# Nanobody mutations at the interface with a Verrucomicrobiota PqqD family protein

The target was a PqqD family protein from a Verrucomicrobiota bacterium.

Target sequence: MTMDSIVVAGNDQVTTDLDGETIGLQMANGIYFNLNPVGTSVWKLIQEPRKVRRIYEELINEYTVQPEVCERDLLALLQQLAEAQLVIVES

Starting nanobody (VHH), numbered sequentially along the chain: QVQLQESGGGLVQAGGSLRLSCAASGSITGPDSMGWYRQAPGKQREFVAISEGGRTDYAGSVKGRFTISRDNAKNTVYLQMNSLEPEDTAVYYCNVGFRGISYWGQGTQVTVSA

The predicted pose of the binder on its target:
């Protein structure tokens, strides 16, 4: 996973927005998961294929966060989503 | 994928003890936090205990009776519940935080009879 990777939400979950957070159910394993407000912003952006760098730019614009912290945490989130099979990495 | 396996619930008489466990596996390789919540009938889900960053914390109603612990080699969190009271009756949920995602177990029933 790099800043030049293209990511998109997978097809094996059901999600809903509740008070600015995401509540999801992964169908294959029956596990509920929750994304906080920043993670919800990422999730909304990746409902279509999106370059990680573009996601980063939106987050920096929207939130008060140190650039290197944002990059590290965004990559960690997307990597975990991919490893959990909630996100597809297209390149 | 992510998997959470909860165990240890059941029926116990007041004053008894139970030990809950929750093993995290799959893509969860070093969770930031592991903890327990509970939901009694007709009530909102409430915090019970958490282990995060070498710290533990408890809800006031269980402090001194419940002990949370972790086995990092097994990615497993435990809740030792002593001196159980009927008010402790609830579904107990494992909660695991890793890389900005919060995961919930399916819950295990604990029933404390008078």
């Amino acid at each position: 996973m790099t800043m030049d990777s293209i990511v998109v939400a997978g097809n094996d979950q059901v999600t809903t927005d509740l008070d600015g957070e995401t509540i999801g159910l992964q169908m294959a394993n029956g596990i509920y998961f929750n994304l906080n407000p920043v993670g919800t912003s990422v999730w909304k952006l990746i409902q279509e294929p999106r370059k990680v760098r573009r996601i980063y730019e939106e987050l920096i614009n929207e939130y008060t966060v140190q650039p290197e912290v944002c990059e590290r945490d965004l990559l960690a989130l997307l990597q975990q989503l991919a490893e959990a099979q909630l996100v597809i990495v297209e390149s | 994928q992510v998997q959470l396996q909860e165990s240890g619930g059941g029926l116990v008489q007041a004053g008894g003890s139970l030990r809950l466990s929750c093993a995290a596996s799959g893509s969860i390789t070093g969770p930031d936090s592991m903890g327990w919540y509970r939901q009694a009938p007709g009530k909102q889900r409430e915090f019970v205990a958490i282990s995060e960053g070498g710290r533990t914390d408890y809800a006031g109603s269980v402090k001194g009776r419940f002990t949370i612990s972790r086995d990092n080699a097994k990615n497993t969190v435990y809740l030792q519940m002593n001196s159980l009271e009927p008010e402790d009756t609830a579904v107990y949920y494992c909660n695991v935080g890793f890389r900005g995602i919060s995961y919930w177990g399916q819950g295990t029933q604990v029933t404390v009879s008078a």

All structures and effects described here came from a prediction model, and no binding was measured.

## CDR3 positions 101 to 103

The first design carried Ile101Lys in the nanobody's CDR3 and was expected to be a much weaker binder than its parent, the starting sequence. Ile101 had rested against target residues Phe33, Leu35, Leu77, Gln80 and Leu81, a mostly hydrophobic patch. With lysine there, the model could not place the nanobody reliably. Burying a charge among those side chains would be costly, which probably explains the result.

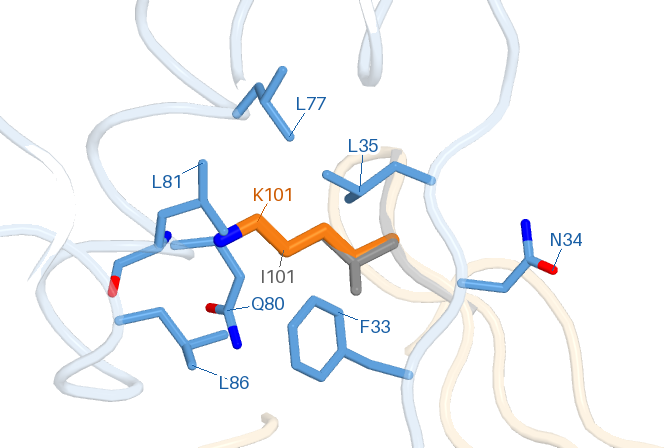
Ile101Lys laid onto the parent's pose near target Phe33, Leu35, Leu77 and Leu81, with the old side chain gray, the new one orange and target residues blue. The close-ups each come from a single predicted structure, whose polar contacts are dashed; a bond that most other predictions lack is treated as absent in the text.

Ile101Leu was predicted to destabilize the complex severely. Again no trustworthy pose emerged, although leucine matches isoleucine in size and is similarly hydrophobic. Isoleucine branches at the beta carbon and leucine one carbon farther out, so the patch seemed to be sensitive to shape as well as polarity.

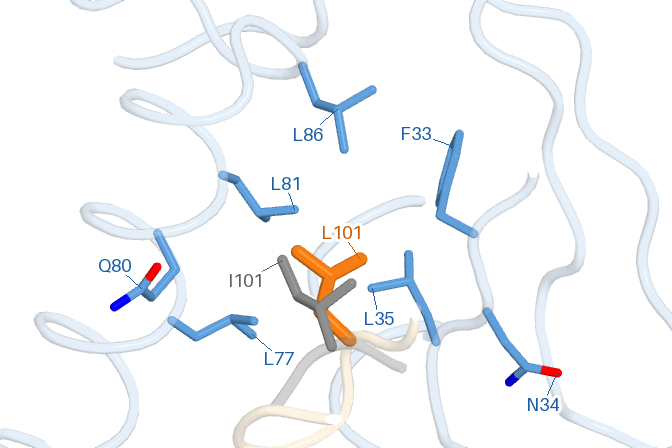
Ile101Leu beside target Phe33, Leu35, Leu77, Gln80 and Leu81.

For Ser102His with Tyr103Asn, the predicted effect was strongly negative. In the parent, Ser102 made a backbone-to-backbone hydrogen bond with target Asn34, while Tyr103 lay against target Ile31 and Phe33 and hydrogen bonded to Gln80. The new design had no dependable pose to compare. Asparagine is too short and polar to replace an aromatic ring's packing, a plausible cause, but the mutations were not tested separately.

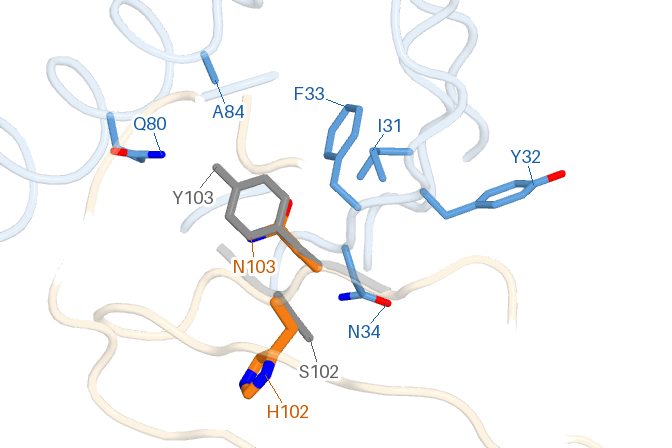
Ser102His and Tyr103Asn laid onto the parent's pose, with target Ile31, Phe33, Asn34 and Gln80.

Ile101Val was expected to enhance affinity. Valine kept the packing with target Phe33, Leu35 and Leu81 but no longer reached Leu77 or Gln80, and the nanobody's framework residue Val2 picked up target Ile31. Valine retains the beta branch and is one carbon smaller, so it may have fitted a tight site more comfortably. This design became the parent.

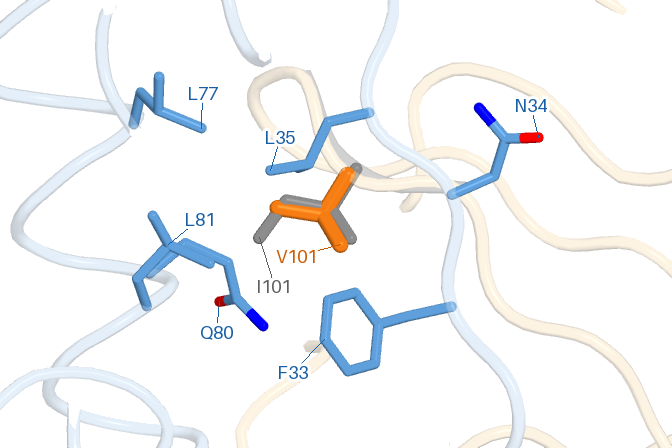
Ile101Val with target Phe33, Leu35, Leu77, Gln80 and Leu81.

## The middle of CDR3

A design combining Arg99Lys and Gly100Ile was far less likely to bind, by the model. Arg99 had leaned on target Ala76 and Gln80, whereas lysine only grazed Asn36 and Asp73. Isoleucine did more than the glycine it replaced, forming a backbone hydrogen bond with target Asn36 and packing against Asn36, Gly39 and Leu77. Elsewhere, the nanobody's Gln1 and Val2 lost packing, and its Ser27 lost a hydrogen bond to target Gln80. Those losses may have outweighed the local gain, though neither mutation could be blamed alone.

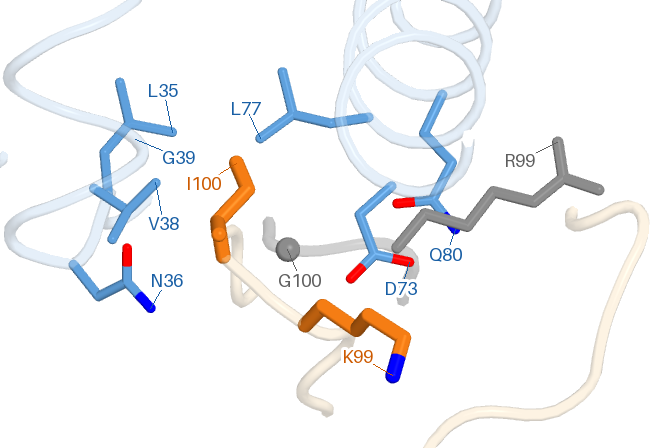
Arg99Lys and Gly100Ile near target Asn36, Gly39, Asp73, Leu77 and Gln80.

Gly100Tyr together with Ser102His was predicted to stabilize the complex. Glycine had only brushed the target. Tyrosine made the backbone hydrogen bond with target Asn36, packed against Asn36, Val38, Asp73 and Leu77, and hydrogen bonded to Asp73. Its neighbor Arg99 gained a backbone hydrogen bond to target Asn36 and a salt bridge with Asp73. His102 kept the backbone bond to target Asn34 but lost serine's packing there, and some contacts near the nanobody's N terminus also went.

The new contacts suggested that a ring at position 100 filled unused space, although the pairing left the credit uncertain. Both mutations were carried forward.

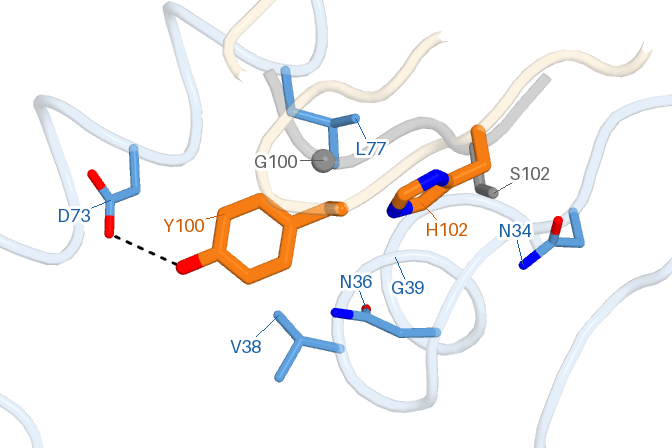
Gly100Tyr and Ser102His with target Asn34, Asn36, Val38, Asp73 and Leu77.

Phe98Leu was expected to reduce affinity sharply. Both side chains packed against target Gln80, so the local contact did not explain the drop. However, the nanobody's Val101 lost target Leu81 and its Tyr103 lost Ala84. The phenylalanine ring may have helped hold the rest of the loop in position.

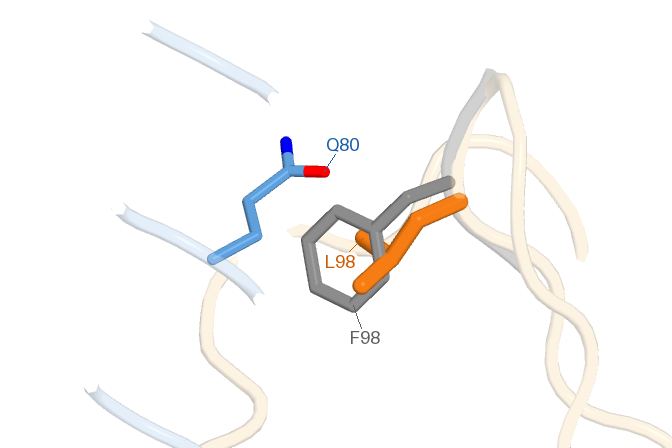
Phe98Leu next to target Gln80.

## CDR1 position 27 and the CDR3 loop

With Ser27Tyr in CDR1 and His102Ser, a return to the original serine, the nanobody was expected to be a stronger binder. Ser27 had touched target Glu83 and hydrogen bonded to its backbone. Tyrosine reached farther, hydrogen bonding to target Gln26 and Asn29, making a backbone hydrogen bond with Gln80, and packing against Glu83 and Ala84. The nanobody's Val101 regained target Leu77, while Gln1, Val2 and Tyr103 gave up some packing.

Position 102 kept its backbone bond to target Asn34 with either side chain. Tyrosine's combination of a long, flat ring and a polar tip was therefore the likelier source of the gain, though it was not isolated. This design became the new parent.

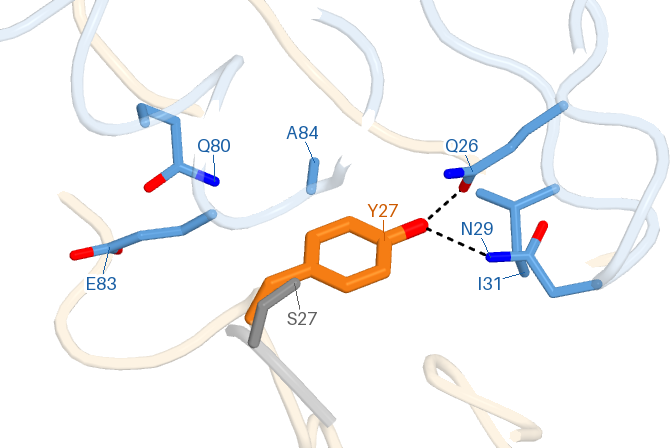
Ser27Tyr among target Gln26, Asn29, Gln80, Glu83 and Ala84.

Tyr27Val plus Tyr103Ile had a large negative predicted effect. Val27 made no lasting contact with the target. Ile103 still touched target Ile31 but lost Phe33 and the hydrogen bond to Gln80, and the nanobody's Gln106 lost its bond to the backbone of target Gly30. New packing by nanobody Gln1, Val2 and Ile28 apparently did not compensate. Both replacements were hydrophobic, but neither offered tyrosine's reach or hydroxyl.

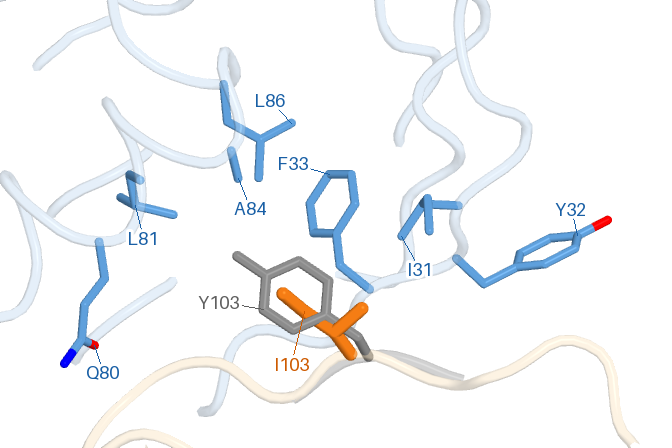
Tyr103Ile near target Ile31, Phe33 and Gln80.

The model rated the design with Tyr27Lys and Tyr103Arg much less likely to bind. It found no convincing pose, so there were no new contacts to inspect. Long, flexible, charged side chains were presumably poor substitutes for rings that had rested on target Ala84 at one site and on Ile31 and Phe33 at the other.

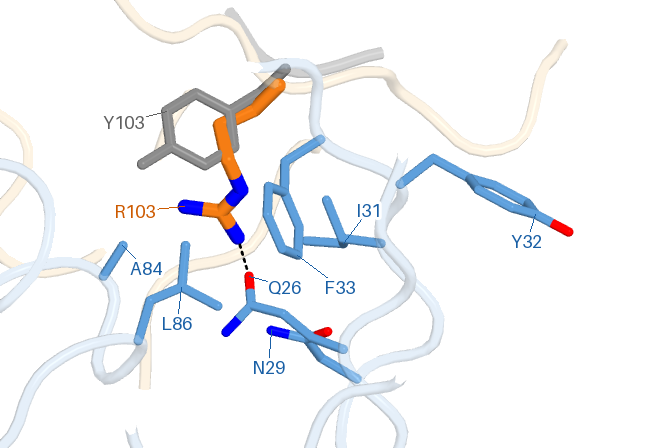
Tyr103Arg with target Ile31, Tyr32, Phe33 and Ala84.

Pairing Tyr27His with Val101Glu was predicted to be heavily destabilizing. The placement of the nanobody was again uncertain. Val101 had been nestled against target Leu35, Leu77 and Leu81, where a carboxylate would find little to offset the loss of water. That could be enough to account for the outcome, so this design said little about histidine at position 27.

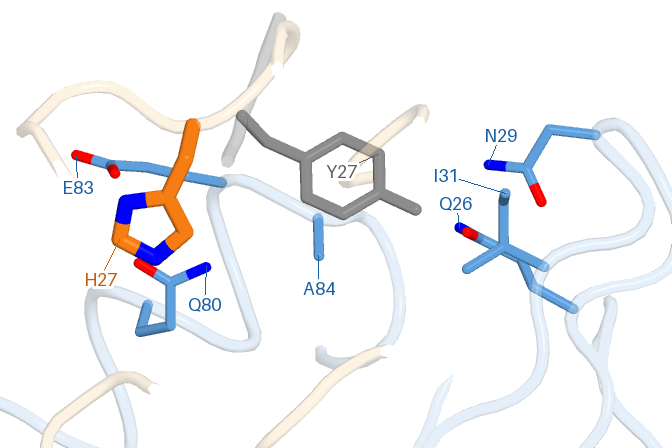
Tyr27His laid onto the parent's pose, with target Gln26, Asn29, Gln80, Glu83 and Ala84.

## CDR3 positions 98 to 100

Phe98Ser with Arg99Ser was expected to give a far weaker binder. Ser98 traded packing on target Gln80 for a hydrogen bond to it. Ser99 kept the backbone bond to target Asn36 but lost the salt bridge with Asp73, while also removing a positive charge that had sat close to target Arg72. The nanobody's Tyr27 lost its hydrogen bonds to target Gln26 and Gln80 and its packing on Glu83, although Val2, Leu4 and Tyr103 gained contacts. As with Phe98Leu, removing the ring coincided with changes elsewhere in the interface, but its share could not be separated from arginine's.

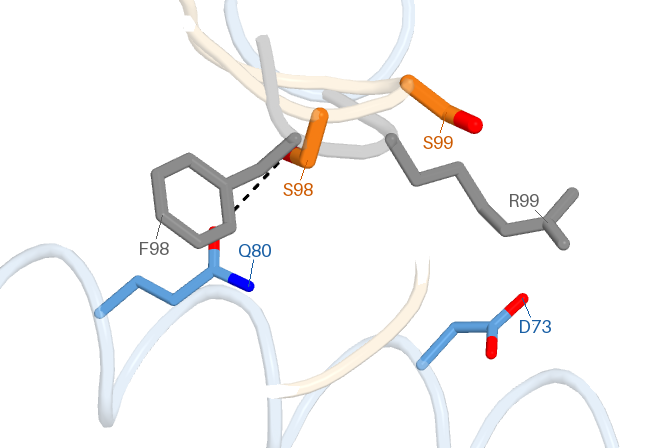
Phe98Ser and Arg99Ser with target Asp73 and Gln80.

The predicted effect of Tyr100His was positive. Histidine preserved the backbone bond to target Asn36 and the packing against Asn36, Val38 and Leu77. It gave up tyrosine's contacts with Asp73 and added a further hydrogen bond to Asn36. The nanobody's Arg99 now packed against target Asp73 and no longer sat close to the like-charged Arg72. The smaller ring may have left arginine more room beside its salt-bridge partner. His100 was kept in the parent from here.

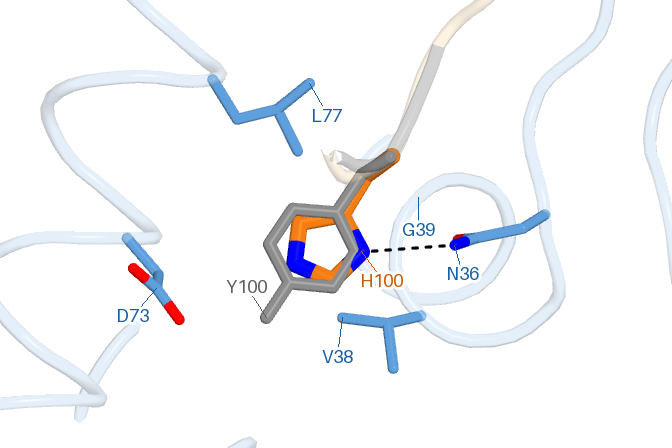
Tyr100His with target Asn36, Val38, Asp73 and Leu77.

## Positions 27, 101 and 102

Tyr27Asp was expected to reduce affinity. Tyrosine's hydrogen bonds and packing disappeared, leaving aspartate in only glancing contact with target Glu83. The nanobody's Gln1 gained contacts with target Asn29 and Gln85, while Arg99 lost its packing on Asp73. Aspartate was probably too short to bridge the site, and its charge would be unwelcome beside a glutamate. As a single mutation, this was the most direct evidence for tyrosine's value here.

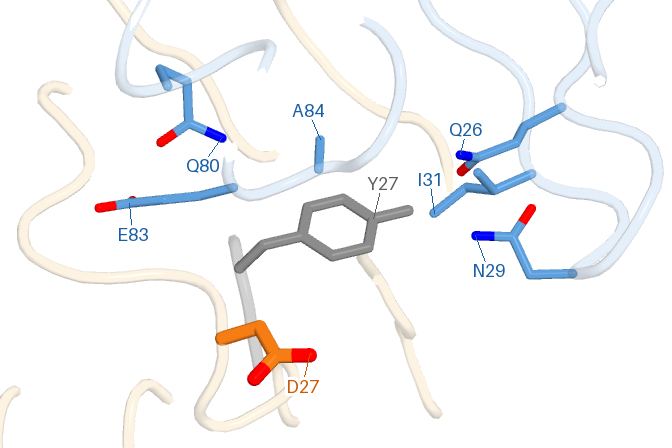
Tyr27Asp near target Gln26, Asn29, Gln80, Glu83 and Ala84.

Val101Tyr made binding much less likely, according to the model. Tyrosine kept valine's packing against target Leu35, Leu77 and Leu81 and even added Gln80. Yet the nanobody's Tyr27 lost its hydrogen bonds to target Gln26, Asn29 and Gln80, while Val2 gained contacts with Asn29 and Ala84. The bulky ring may have shifted the nanobody enough to disturb CDR1, showing how added contact at one position can come at a cost elsewhere.

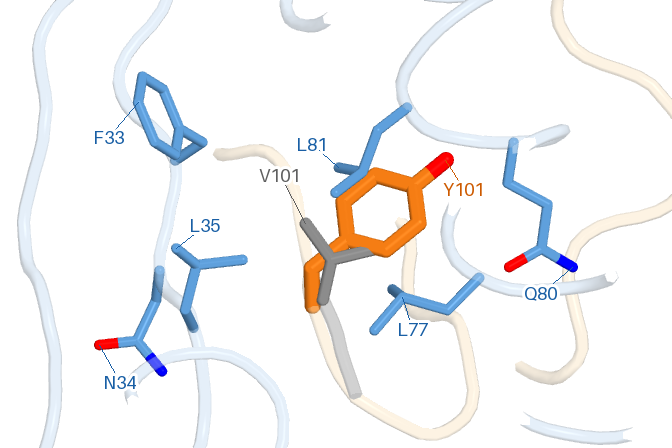
Val101Tyr with target Phe33, Leu35, Leu77, Gln80 and Leu81.

Tyr27Ile combined with Ser102Arg was predicted to destabilize the complex. Ile27 merely skimmed target Gln80, while Arg102 kept the backbone bond to target Asn34. The nanobody's Gln1 gained packing on target Gln26, Asn29 and Gln85, but Arg99 lost its packing on Asp73 and Val101 lost Leu77. The missing tyrosine seemed the likelier cause, though arginine was not tested alone.

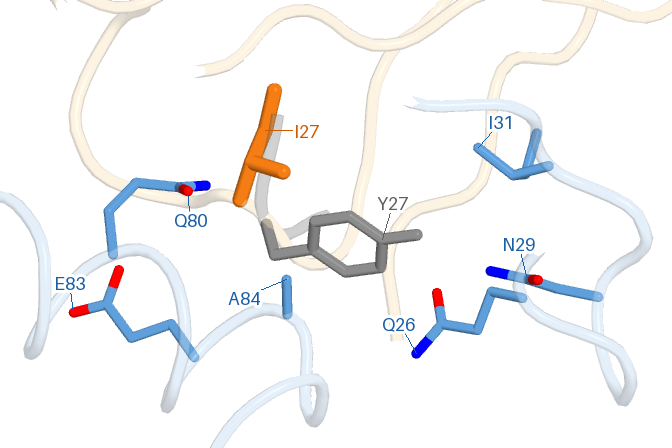
Tyr27Ile near target Gln26, Asn29, Gln80, Glu83 and Ala84.

## The interface as a whole

The best design overall was the one produced by Tyr100His. It differed from the starting nanobody by Ser27Tyr, Gly100His and Ile101Val, had a confidently modelled interface, and was expected to be a much stronger binder.

Final sequence: QVQLQESGGGLVQAGGSLRLSCAASGYITGPDSMGWYRQAPGKQREFVAISEGGRTDYAGSVKGRFTISRDNAKNTVYLQMNSLEPEDTAVYYCNVGFRHVSYWGQGTQVTVSA

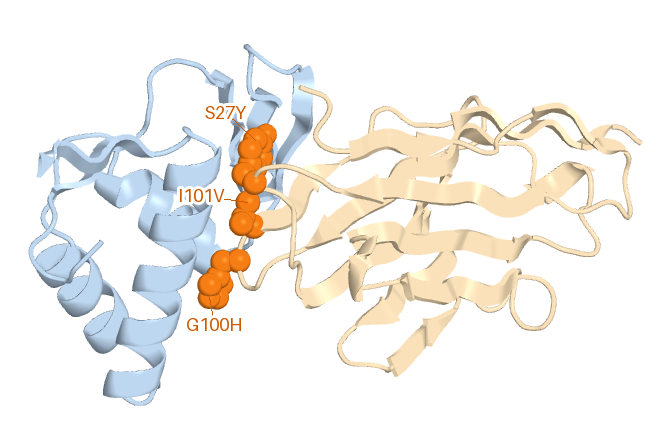
The whole final complex, with the target pale blue, the nanobody pale orange and the side chains that differ from the start as orange spheres.

The predictions favored a CDR3 running along the target's strand and adjoining loop, with backbone hydrogen bonds from nanobody positions 99 and 100 to target Asn36, from 102 to Asn34, and from framework Trp104 to Tyr32. At position 101 they favored a small, beta-branched hydrophobic residue against the target's leucines, with valine ahead of isoleucine. At position 100 they favored a compact polar ring beside target Asn36, Val38 and Leu77. Position 102 appeared to contribute mainly through its backbone.

Around that core, the predictions favored Tyr27 reaching target Gln26 and Asn29, Phe98 against Gln80, Arg99 paired with Asp73, and Tyr103 over Ile31 and Phe33, although nanobody positions 99 and 103 were changed only in paired mutations. They argued against charge, extra bulk or even leucine at position 101, and against giving up the aromatic rings at 27, 98 and 103.